The target is a Tol-Pal system-associated acyl-CoA thioesterase from Alphaproteobacteria, with this sequence: MTKIHQLPVRVYYEDTDAGGIVYHASYIRFAERGRTEMLRDAGFEHAQLFKEQGIAFAVVAMNINFRSPAKLDELLVVKTSISRLGGASMDMQQDIYRGGDLICEIKVTLVCIDNALKAVRLPQAVRDLFKSEV

Its site spans a helical patch and neighbouring strands, and faces an antibody Fv that starts as: VH: QVQLVQSGAEVKKPGASVKVSCKAFGYPFTAFEIHWVRQAPGQGLEWVGWISPRSGNTNYAQKFQGRVTMTRDTSISTAYMELSRLRSDDTAVYYCARQRHSVGDFPIWGQGTMVTVSS VL: DIQMTQSPSSVSASVGDRVTIACRASESIDYYLNWYQQRPGKAPQLLIYAASLLESGVPSRFSGSGSGTDFTLTINSLQPEDFATYYCQQAYTESTTFGGGTKLEIK

Here is the predicted structure of the unmutated complex.
């Protein structure tokens, strides 16, 4: 069964254009927060992983489908799930909702990299933790 | 499987101390704060405080300041709560719980430890 | 400290009924409001986090709503296993606080 992580995100003025409509690029930032908090809730902080293990995650591909606009002050929910777990990479589905309405769909591929920017295997602890979520 | 397993029930006399343990399984122990929440018989939930297993930093509810000490042993993934100068109104079930960082809720709870203080 | 007031303190209902439970914060806590179910002799279990998000494995008959100071837990079509005590919790501050509880009893 696919496990879905949920992150509430309030739309702030900085996320919108002058008309109070969320910029397209803002959805990418909301998605990034969703992935970061999913890792944190699983016990993995980006800064700590880099400090202790010399690794980070890089986005190498992203597909975004914008279904309907969001507005200033709306509460959105970023839903994140892992769709594929590879050796050095992960594919994730990230769907952004307003209430029951799907407003943005995102597919993203992350690659685990070292401090020399070389692809490396996902840490075993990360792999073991997420293996059951695919 | 992620879980918190607590030490067994304790019976104490007024003026004594009690130390309850909470052993974590299935996750990186140092990555999450451990909270302690108690519940007197027939009463609601009362927050006691939290400890960061990574740093050992603590934050106690003012009511317990000076009587509670929270510690941990990262080598055995175990958090402890010690309550001193026990009174009869400290009789309660004591829970440990793991907090979700992003929202501050408690998705994971220990089974609870009954502490009875009687003369 | 932020005070959390639950109402009612108890409610009697029948299987199949719809029940609502209110929780009010003494100051705005935005969406940092969580709901727990506690069956007799058991640890609390998370039902809803961030005011409206259903925890994994919780039946869809449970729902939460509200923001700011006024929050509601709704249980549609009560089942026998739903007779328990329900607590709200504010997570806006580090010194988290719980509501006084609402006991849901079978009529």
């Amino acid at each position: 069964m696919t496990k879905i992580h949920q992150l509430p995100v309030r739309v702030y003025y900085e996320d919108t254009d002058a008309g109070g409509i969320v910029y397209h690029a803002s959805y990418i930032r909301f998605a990034e927060r969703g992935r970061t908090e999913m890792l944190r809730d699983a016990g993995f902080e980006h800064a700590q992983l880099f400090k202790e293990q010399g690794i980070a995650f890089a986005v190498v591909a992203m597909n975004i489908n914008f279904r309907s606009p969001a507005k200033l002050d709306e509460l959105l929910v970023v839903k994140t799930s892992i769709s594929r777990l590879g050796g050095a990479s992960m594919d994730m589905q990230q769907d952004i909702y307003r209430g029951g309405d799907l407003i943005c769909e995102i597919k993203v591929t992350l690659v685990c990299i070292d401090n020399a920017l070389k692809a490396v295997r996902l840490p075993q602890a990360v792999r073991d933790l997420f293996k059951s979520e695919v | 499987q992620v879980q918190l397993v607590q030490s067994g029930a304790e019976v104490k006399k007024p003026g004594a101390s009690v130390k309850v343990s909470c052993k974590a399984f299935g996750y990186p122990f140092t990555a999450f704060e451990i909270h302690w929440v108690r519940q007197a018989p027939g009463q609601g939930l009362e927050w006691v405080g939290w400890i960061s297993p990574r740093s050992g930093n603590t934050n106690y509810a003012q009511k317990f300041q000076g009587r509670v000490t929270m510690t941990r042993d990262t080598s055995i993934s175990t958090a402890y709560m010690e309550l001193s100068r026990l009174r009869s109104d400290d009789t309660a079930v004591y829970y440990c719980a793991r907090q979700r960082h992003s929202v501050g809720d408690f998705p994971i709870w220990g089974q609870g430890t009954m502490v009875t203080v009687s003369s | 400290d932020i005070q959390m007031t639950q109402s009612p303190s108890s409610v009697s209902a029948s299987v199949g009924d719809r029940v609502t439970i209110a929780c009010r914060a003494s100051e705005s806590i935005d969406y940092y409001l969580n709901w727990y179910q506690q069956r007799p002799g058991k640890a609390p279990q998370l039902l809803i986090y961030a005011a409206s998000l259903l925890e994994s494995g919780v039946p869809s008959r449970f729902s939460g709503s509200g923001s700011g100071t006024d929050f509601t837990l709704t249980i549609n079509s009560l089942q026998p296993e739903d007779f328990a005590t329900y607590y709200c919790q504010q997570a806006y501050t580090e010194s988290t606080t719980f509501g006084g509880g609402t006991k849901l009893e079978i009529k």

HC and LC mark the antibody's heavy and light chains, each numbered sequentially rather than by an antibody scheme. At the outset, the HC loops meet target E37, R40, D41, A42 and G43, while the LC loops cover target Q6, P8, R10, L75 and V77 on the strands. All structures and changes in binding here are computed, not measured. Each design is made from the best one so far, called the baseline, and compared with it.

When HC V103→T is introduced, the predicted complex is much tighter. This CDR-H3 residue rests against target P8 both before and after. Threonine keeps valine's branched shape but swaps a methyl for a hydroxyl, which may suit a partly exposed position, although no new contact explains the gain. The change is kept.

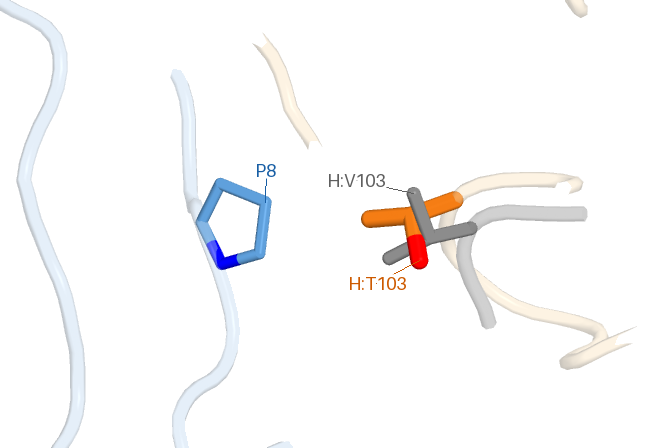
HC V103→T beside target P8, with the old side chain gray, the new one orange and the target blue. Each close-up shows one of several predicted models, with close polar atoms joined by dashes; the text follows the consensus of the predictions, so the two can differ.

As a result of LC Y31→R, much predicted affinity is lost. The CDR-L1 tyrosine lies against target P8 and L75, whereas the arginine design cannot be placed reliably. A flexible, charged side chain is probably a poor substitute for a ring on this nonpolar patch.

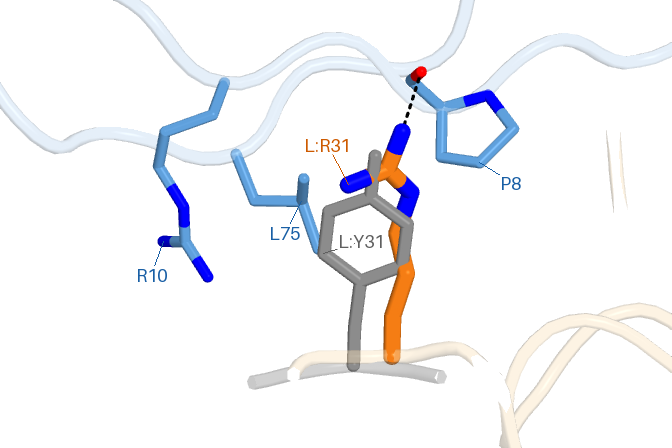
LC Y31→R with target P8, R10 and L75.

After HC R54→K/LC Y31→I, the binder is expected to hold the target more loosely than the baseline does. In CDR-H2, arginine forms a salt bridge with target E45 and touches Q48; lysine hydrogen-bonds to Q48 but lacks the bridge. The LC isoleucine still meets target P8 but no longer reaches L75. Either loss could matter.

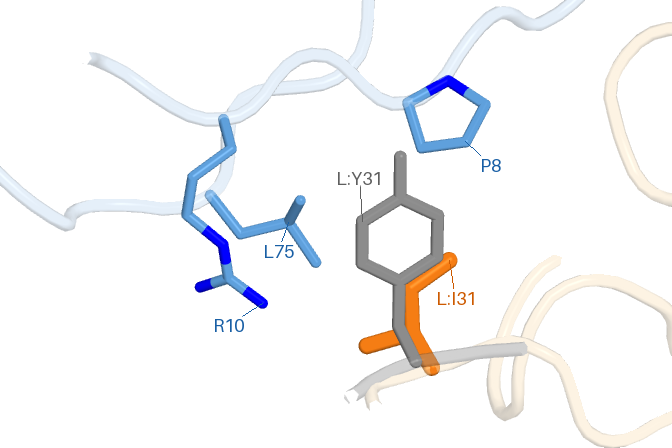
LC Y31→I with target P8, R10 and L75.

The HC R100→N/LC Y31→M mutant is predicted to bind far less avidly than the baseline. It gives up both a CDR-H3 arginine paired with target D41 and the ring that covers target P8 and L75. Its bound arrangement is uncertain, and the two effects cannot be separated.

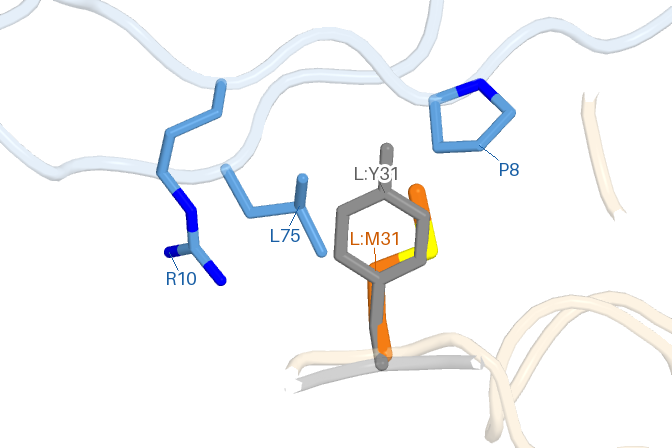
LC Y31→M, laid onto the earlier design's pose, with target P8, R10 and L75.

When HC S52→D/LC A91→V is introduced, the modelled complex is tighter. Neither position, in CDR-H2 and CDR-L3 respectively, contacts the target consistently before or after. Elsewhere, HC R54 gains a hydrogen bond to target Q48, and HC H101 and S102 gain backbone hydrogen bonds to target D41, while HC R100 loses its salt bridge. One or both changes may act indirectly by adjusting the loops. Both join the baseline.

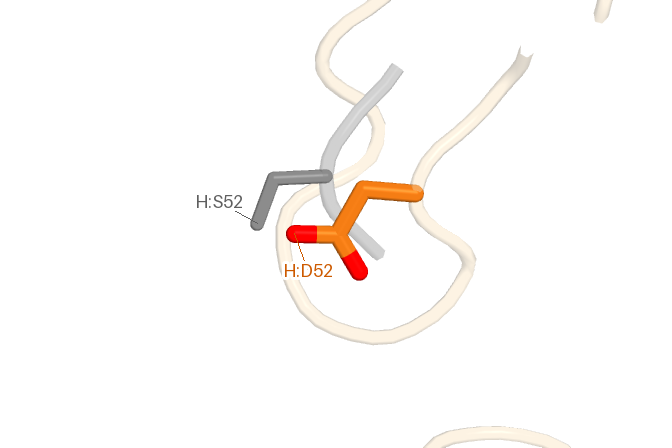
HC S52→D, with no target residue near enough to be drawn.

As a result of HC R54→L/HC S102→Y, computed affinity falls sharply, and no dependable pose emerges. Leucine cannot reproduce arginine's polar bonds to target E45 and Q48. The small CDR-H3 serine fits against target E37 and hydrogen-bonds to D41, so tyrosine may also crowd the helix.

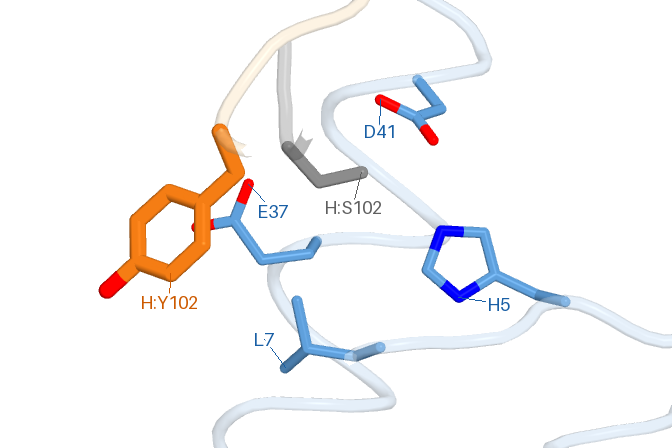
HC S102→Y with target H5, L7, E37 and D41.

After LC Y49→R, the predicted hold on the target is far looser than the baseline's. This framework tyrosine hydrogen-bonds to target Q6. Arginine bonds to that residue's backbone instead, and HC P28 picks up contact with target F44. These contacts do not explain so large a drop.

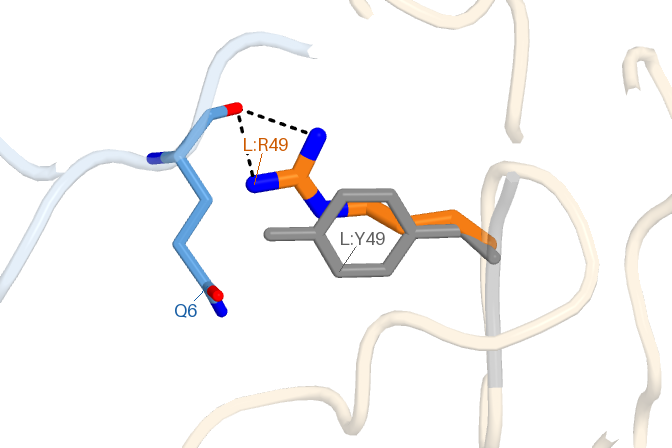
LC Y49→R beside target Q6.

The LC Y31→F/LC A50→M mutant is expected to bind far less avidly than the baseline, and its placement is unresolved. Phenylalanine retains the ring that lay on target P8 and L75 but lacks the hydroxyl. Methionine adds bulk in CDR-L2, where alanine only grazed target P8. The missing hydroxyl, crowding or both could be responsible.

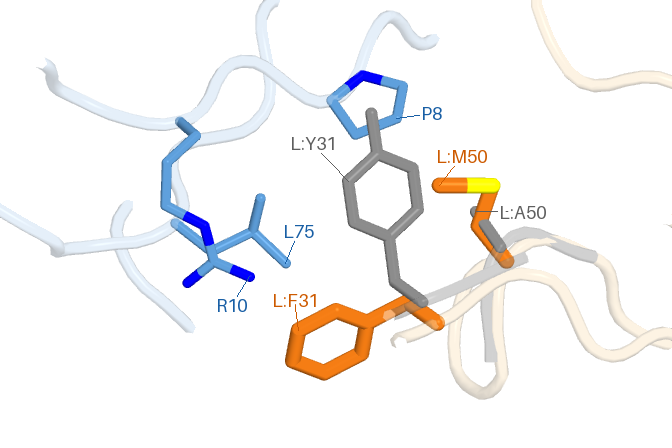
LC Y31→F/LC A50→M with target P8, R10 and L75.

When HC A31→N is introduced, the complex is predicted to tighten. The CDR-H1 alanine simply leans on target G43, while asparagine hydrogen-bonds to the G43 backbone and to Q48, plausibly a good use of an amide beside an exposed loop. HC R100 regains its salt bridge, although HC F32 loses contact with target A42, and HC R54 and H101 lose their hydrogen bonds to target Q48 and D41. The change is carried forward.

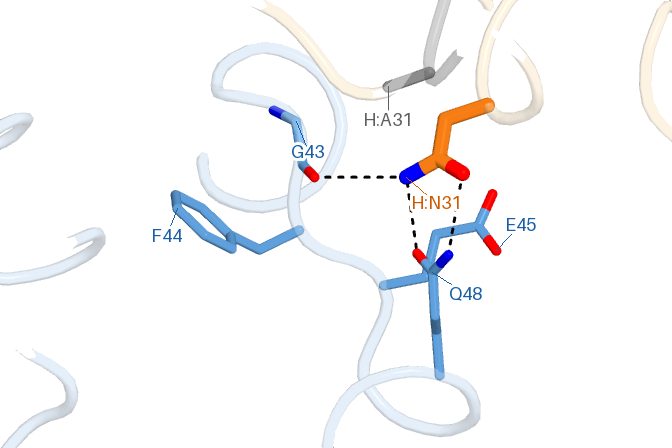
HC A31→N with target G43, F44, E45 and Q48.

As a result of HC N31→A/LC Y32→R, modelled affinity is lost. Alanine returns to simple contact with target G43, and neither residue at LC 32 in CDR-L1 engages the target steadily. CDR-H3 trades its salt bridge to target D41 for backbone hydrogen bonds. Losing the amide's bonds probably contributes, but the new arginine may carry its own cost.

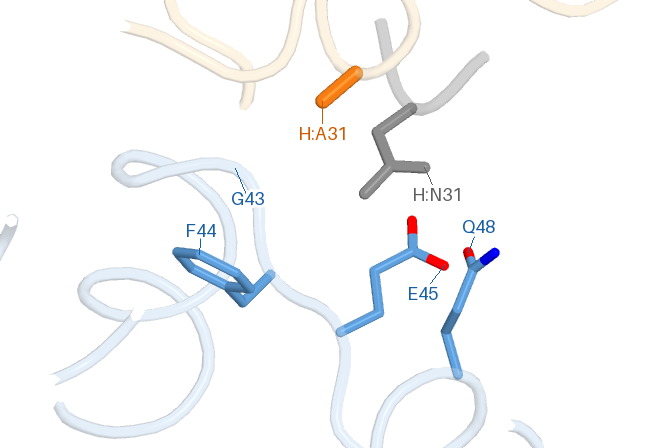
HC N31→A with target G43, F44, E45 and Q48.

After LC Y31→A, the binder is predicted to grip far more loosely than the baseline. Alanine loses target P8 and only brushes L75. Because this change stands alone and adds neither charge nor bulk, it is good evidence that tyrosine's coverage of the patch matters.

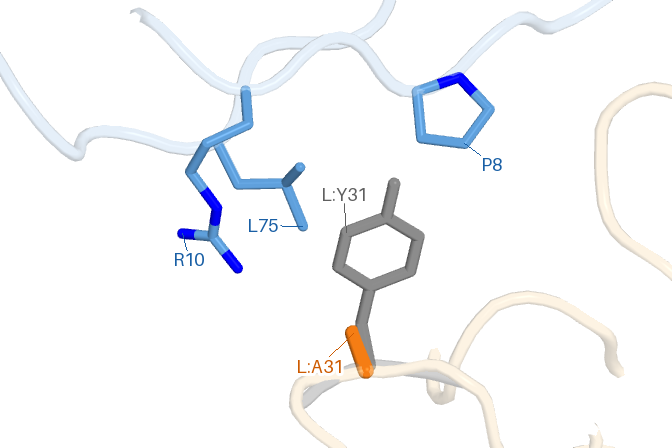
LC Y31→A with target P8, R10 and L75.

The HC R54→Q/LC Y49→M/LC L54→K mutant is computed to bind much less avidly than the baseline. Neutral glutamine loses the salt bridge to target E45. LC 49 only skims target Q6 either way, and LC 54 in CDR-L2 keeps its backbone hydrogen bond to Q6. At target D41, HC R100 loses its bridge as HC S102 gains hydrogen bonds. Lost charge pairing is a plausible cause, but no change is isolated.

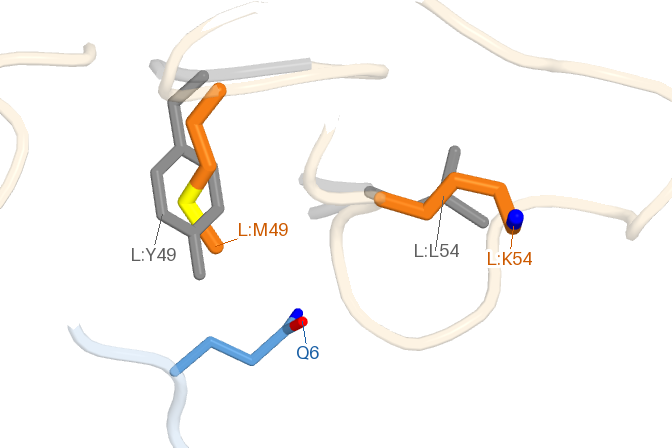
LC L54→K/LC Y49→M beside target Q6.

When LC D30→G is introduced, the predicted complex is much weaker. The CDR-L1 aspartate forms a salt bridge with target R10, and glycine offers no lasting contact in its place. Removing the charge likely accounts for the loss, perhaps along with added loop flexibility.

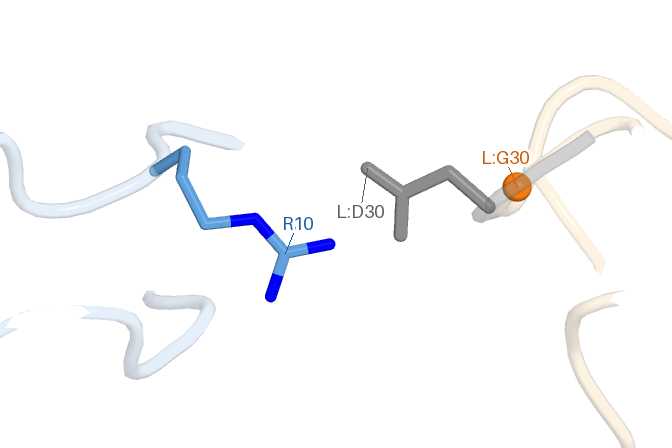
LC D30→G beside target R10.

As a result of HC R100→Y/HC S102→K/LC L53→Q, expected affinity drops steeply, leaving no trustworthy pose. Tyrosine cannot form arginine's salt bridge to target D41, and lysine may be too long for serine's place against target E37 despite its complementary charge. In CDR-L2, polar glutamine replaces a leucine resting on target Q6 and V77. Any of these could contribute.

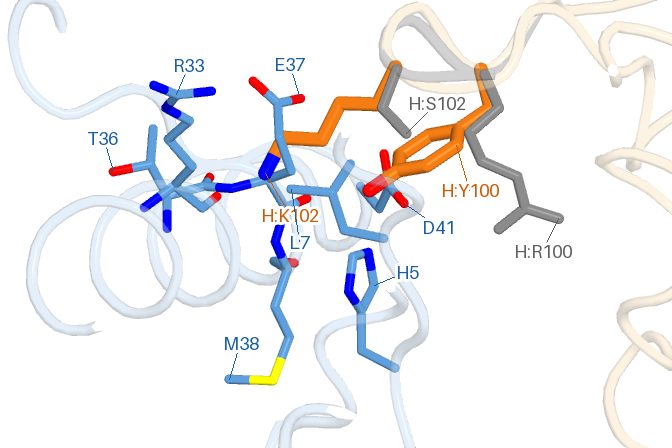
HC S102→K/HC R100→Y, laid onto the earlier design's pose, with target residues including E37 and D41.

After LC L53→F, the modelled hold is looser than the baseline's. Phenylalanine keeps leucine's contacts with target Q6 and V77 and adds P8, but neighbouring LC L54 loses its backbone hydrogen bond to Q6. The larger ring may displace the loop, costing more than the extra packing returns.

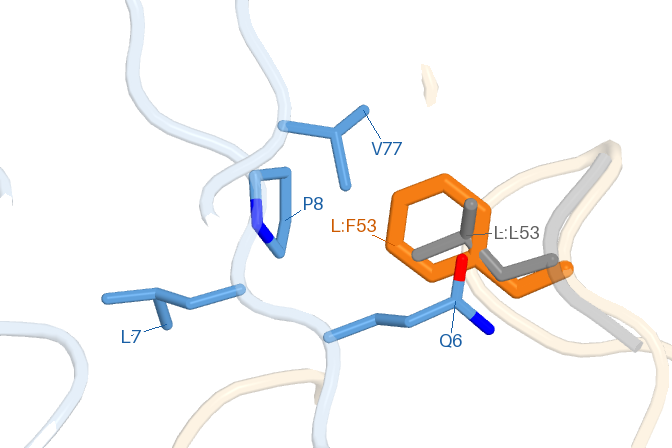
LC L53→F with target Q6, L7, P8 and V77.

The HC N31→A/HC E33→K/HC H101→P mutant is predicted to bind more avidly than the baseline. Alanine exchanges the amide's hydrogen bonds for packing on target G43. In CDR-H3, proline touches target R40 and D41, where histidine met only R40. HC S102 gains hydrogen bonds to target D41 and HC F32 regains target A42, while HC R100 loses its bridge. Proline may steady the loop, and the charge reversal at HC 33 in CDR-H1 may suit the acidic helix despite making no steady contact. The credit cannot be divided, and all three changes are kept.

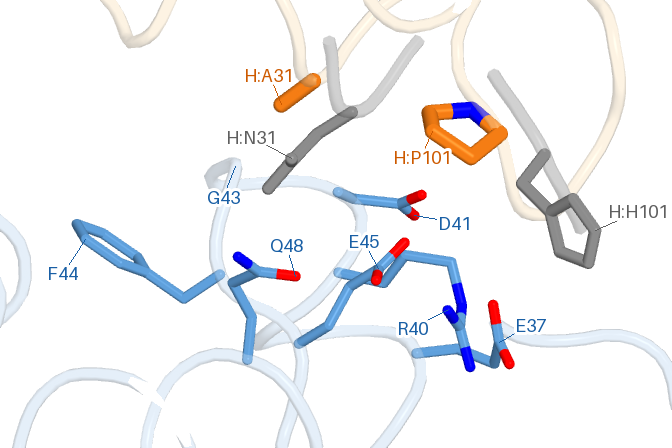
HC N31→A/HC H101→P with target residues including R40, D41, G43 and Q48.

This design is the best overall and is predicted to bind far better than the start. It carries HC E33→K/S52→D/H101→P/V103→T and LC A91→V: VH: QVQLVQSGAEVKKPGASVKVSCKAFGYPFTAFKIHWVRQAPGQGLEWVGWIDPRSGNTNYAQKFQGRVTMTRDTSISTAYMELSRLRSDDTAVYYCARQRPSTGDFPIWGQGTMVTVSS VL: DIQMTQSPSSVSASVGDRVTIACRASESIDYYLNWYQQRPGKAPQLLIYAASLLESGVPSRFSGSGSGTDFTLTINSLQPEDFATYYCQQVYTESTTFGGGTKLEIK

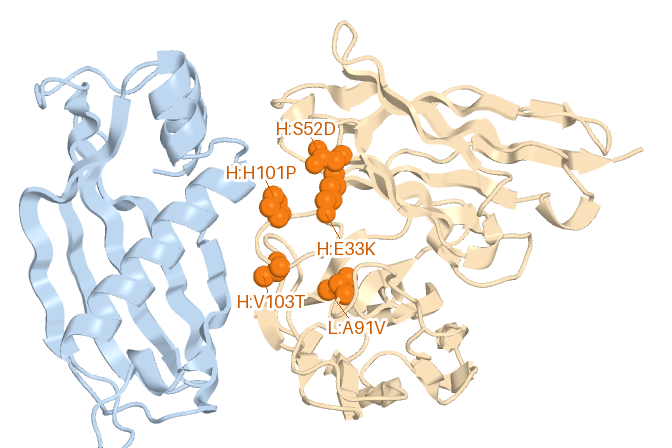
The whole final complex, with the target pale blue, the binder pale orange and side chains that differ from the start as orange spheres.

On the target's strands, the predictions favor an acidic LC D30 opposite R10, the tyrosine LC Y31 across P8 and L75, and a moderately sized, nonpolar LC L53 against Q6, P8 and V77. Target Q6 takes hydrogen bonds from LC Y49 and the LC L54 backbone, and threonine is preferred to valine at HC 103 beside target P8. Changes to avoid are removing the LC 30 charge, replacing LC Y31, putting arginine at LC 49 and enlarging LC 53 to phenylalanine.

On the helical side, where the evidence comes mostly from combined changes, the predictions favor HC R54 reaching target E45 and Q48, and a small, hydrogen-bonding HC S102 at target D41 rather than a bulky residue. HC F32, R100 and P101 supply packing around D41, and HC 31 can be alanine or asparagine depending on its surroundings. The HC R100 salt bridge appears dispensable, so a design is better judged by how its loops fit together than by any one bond gained.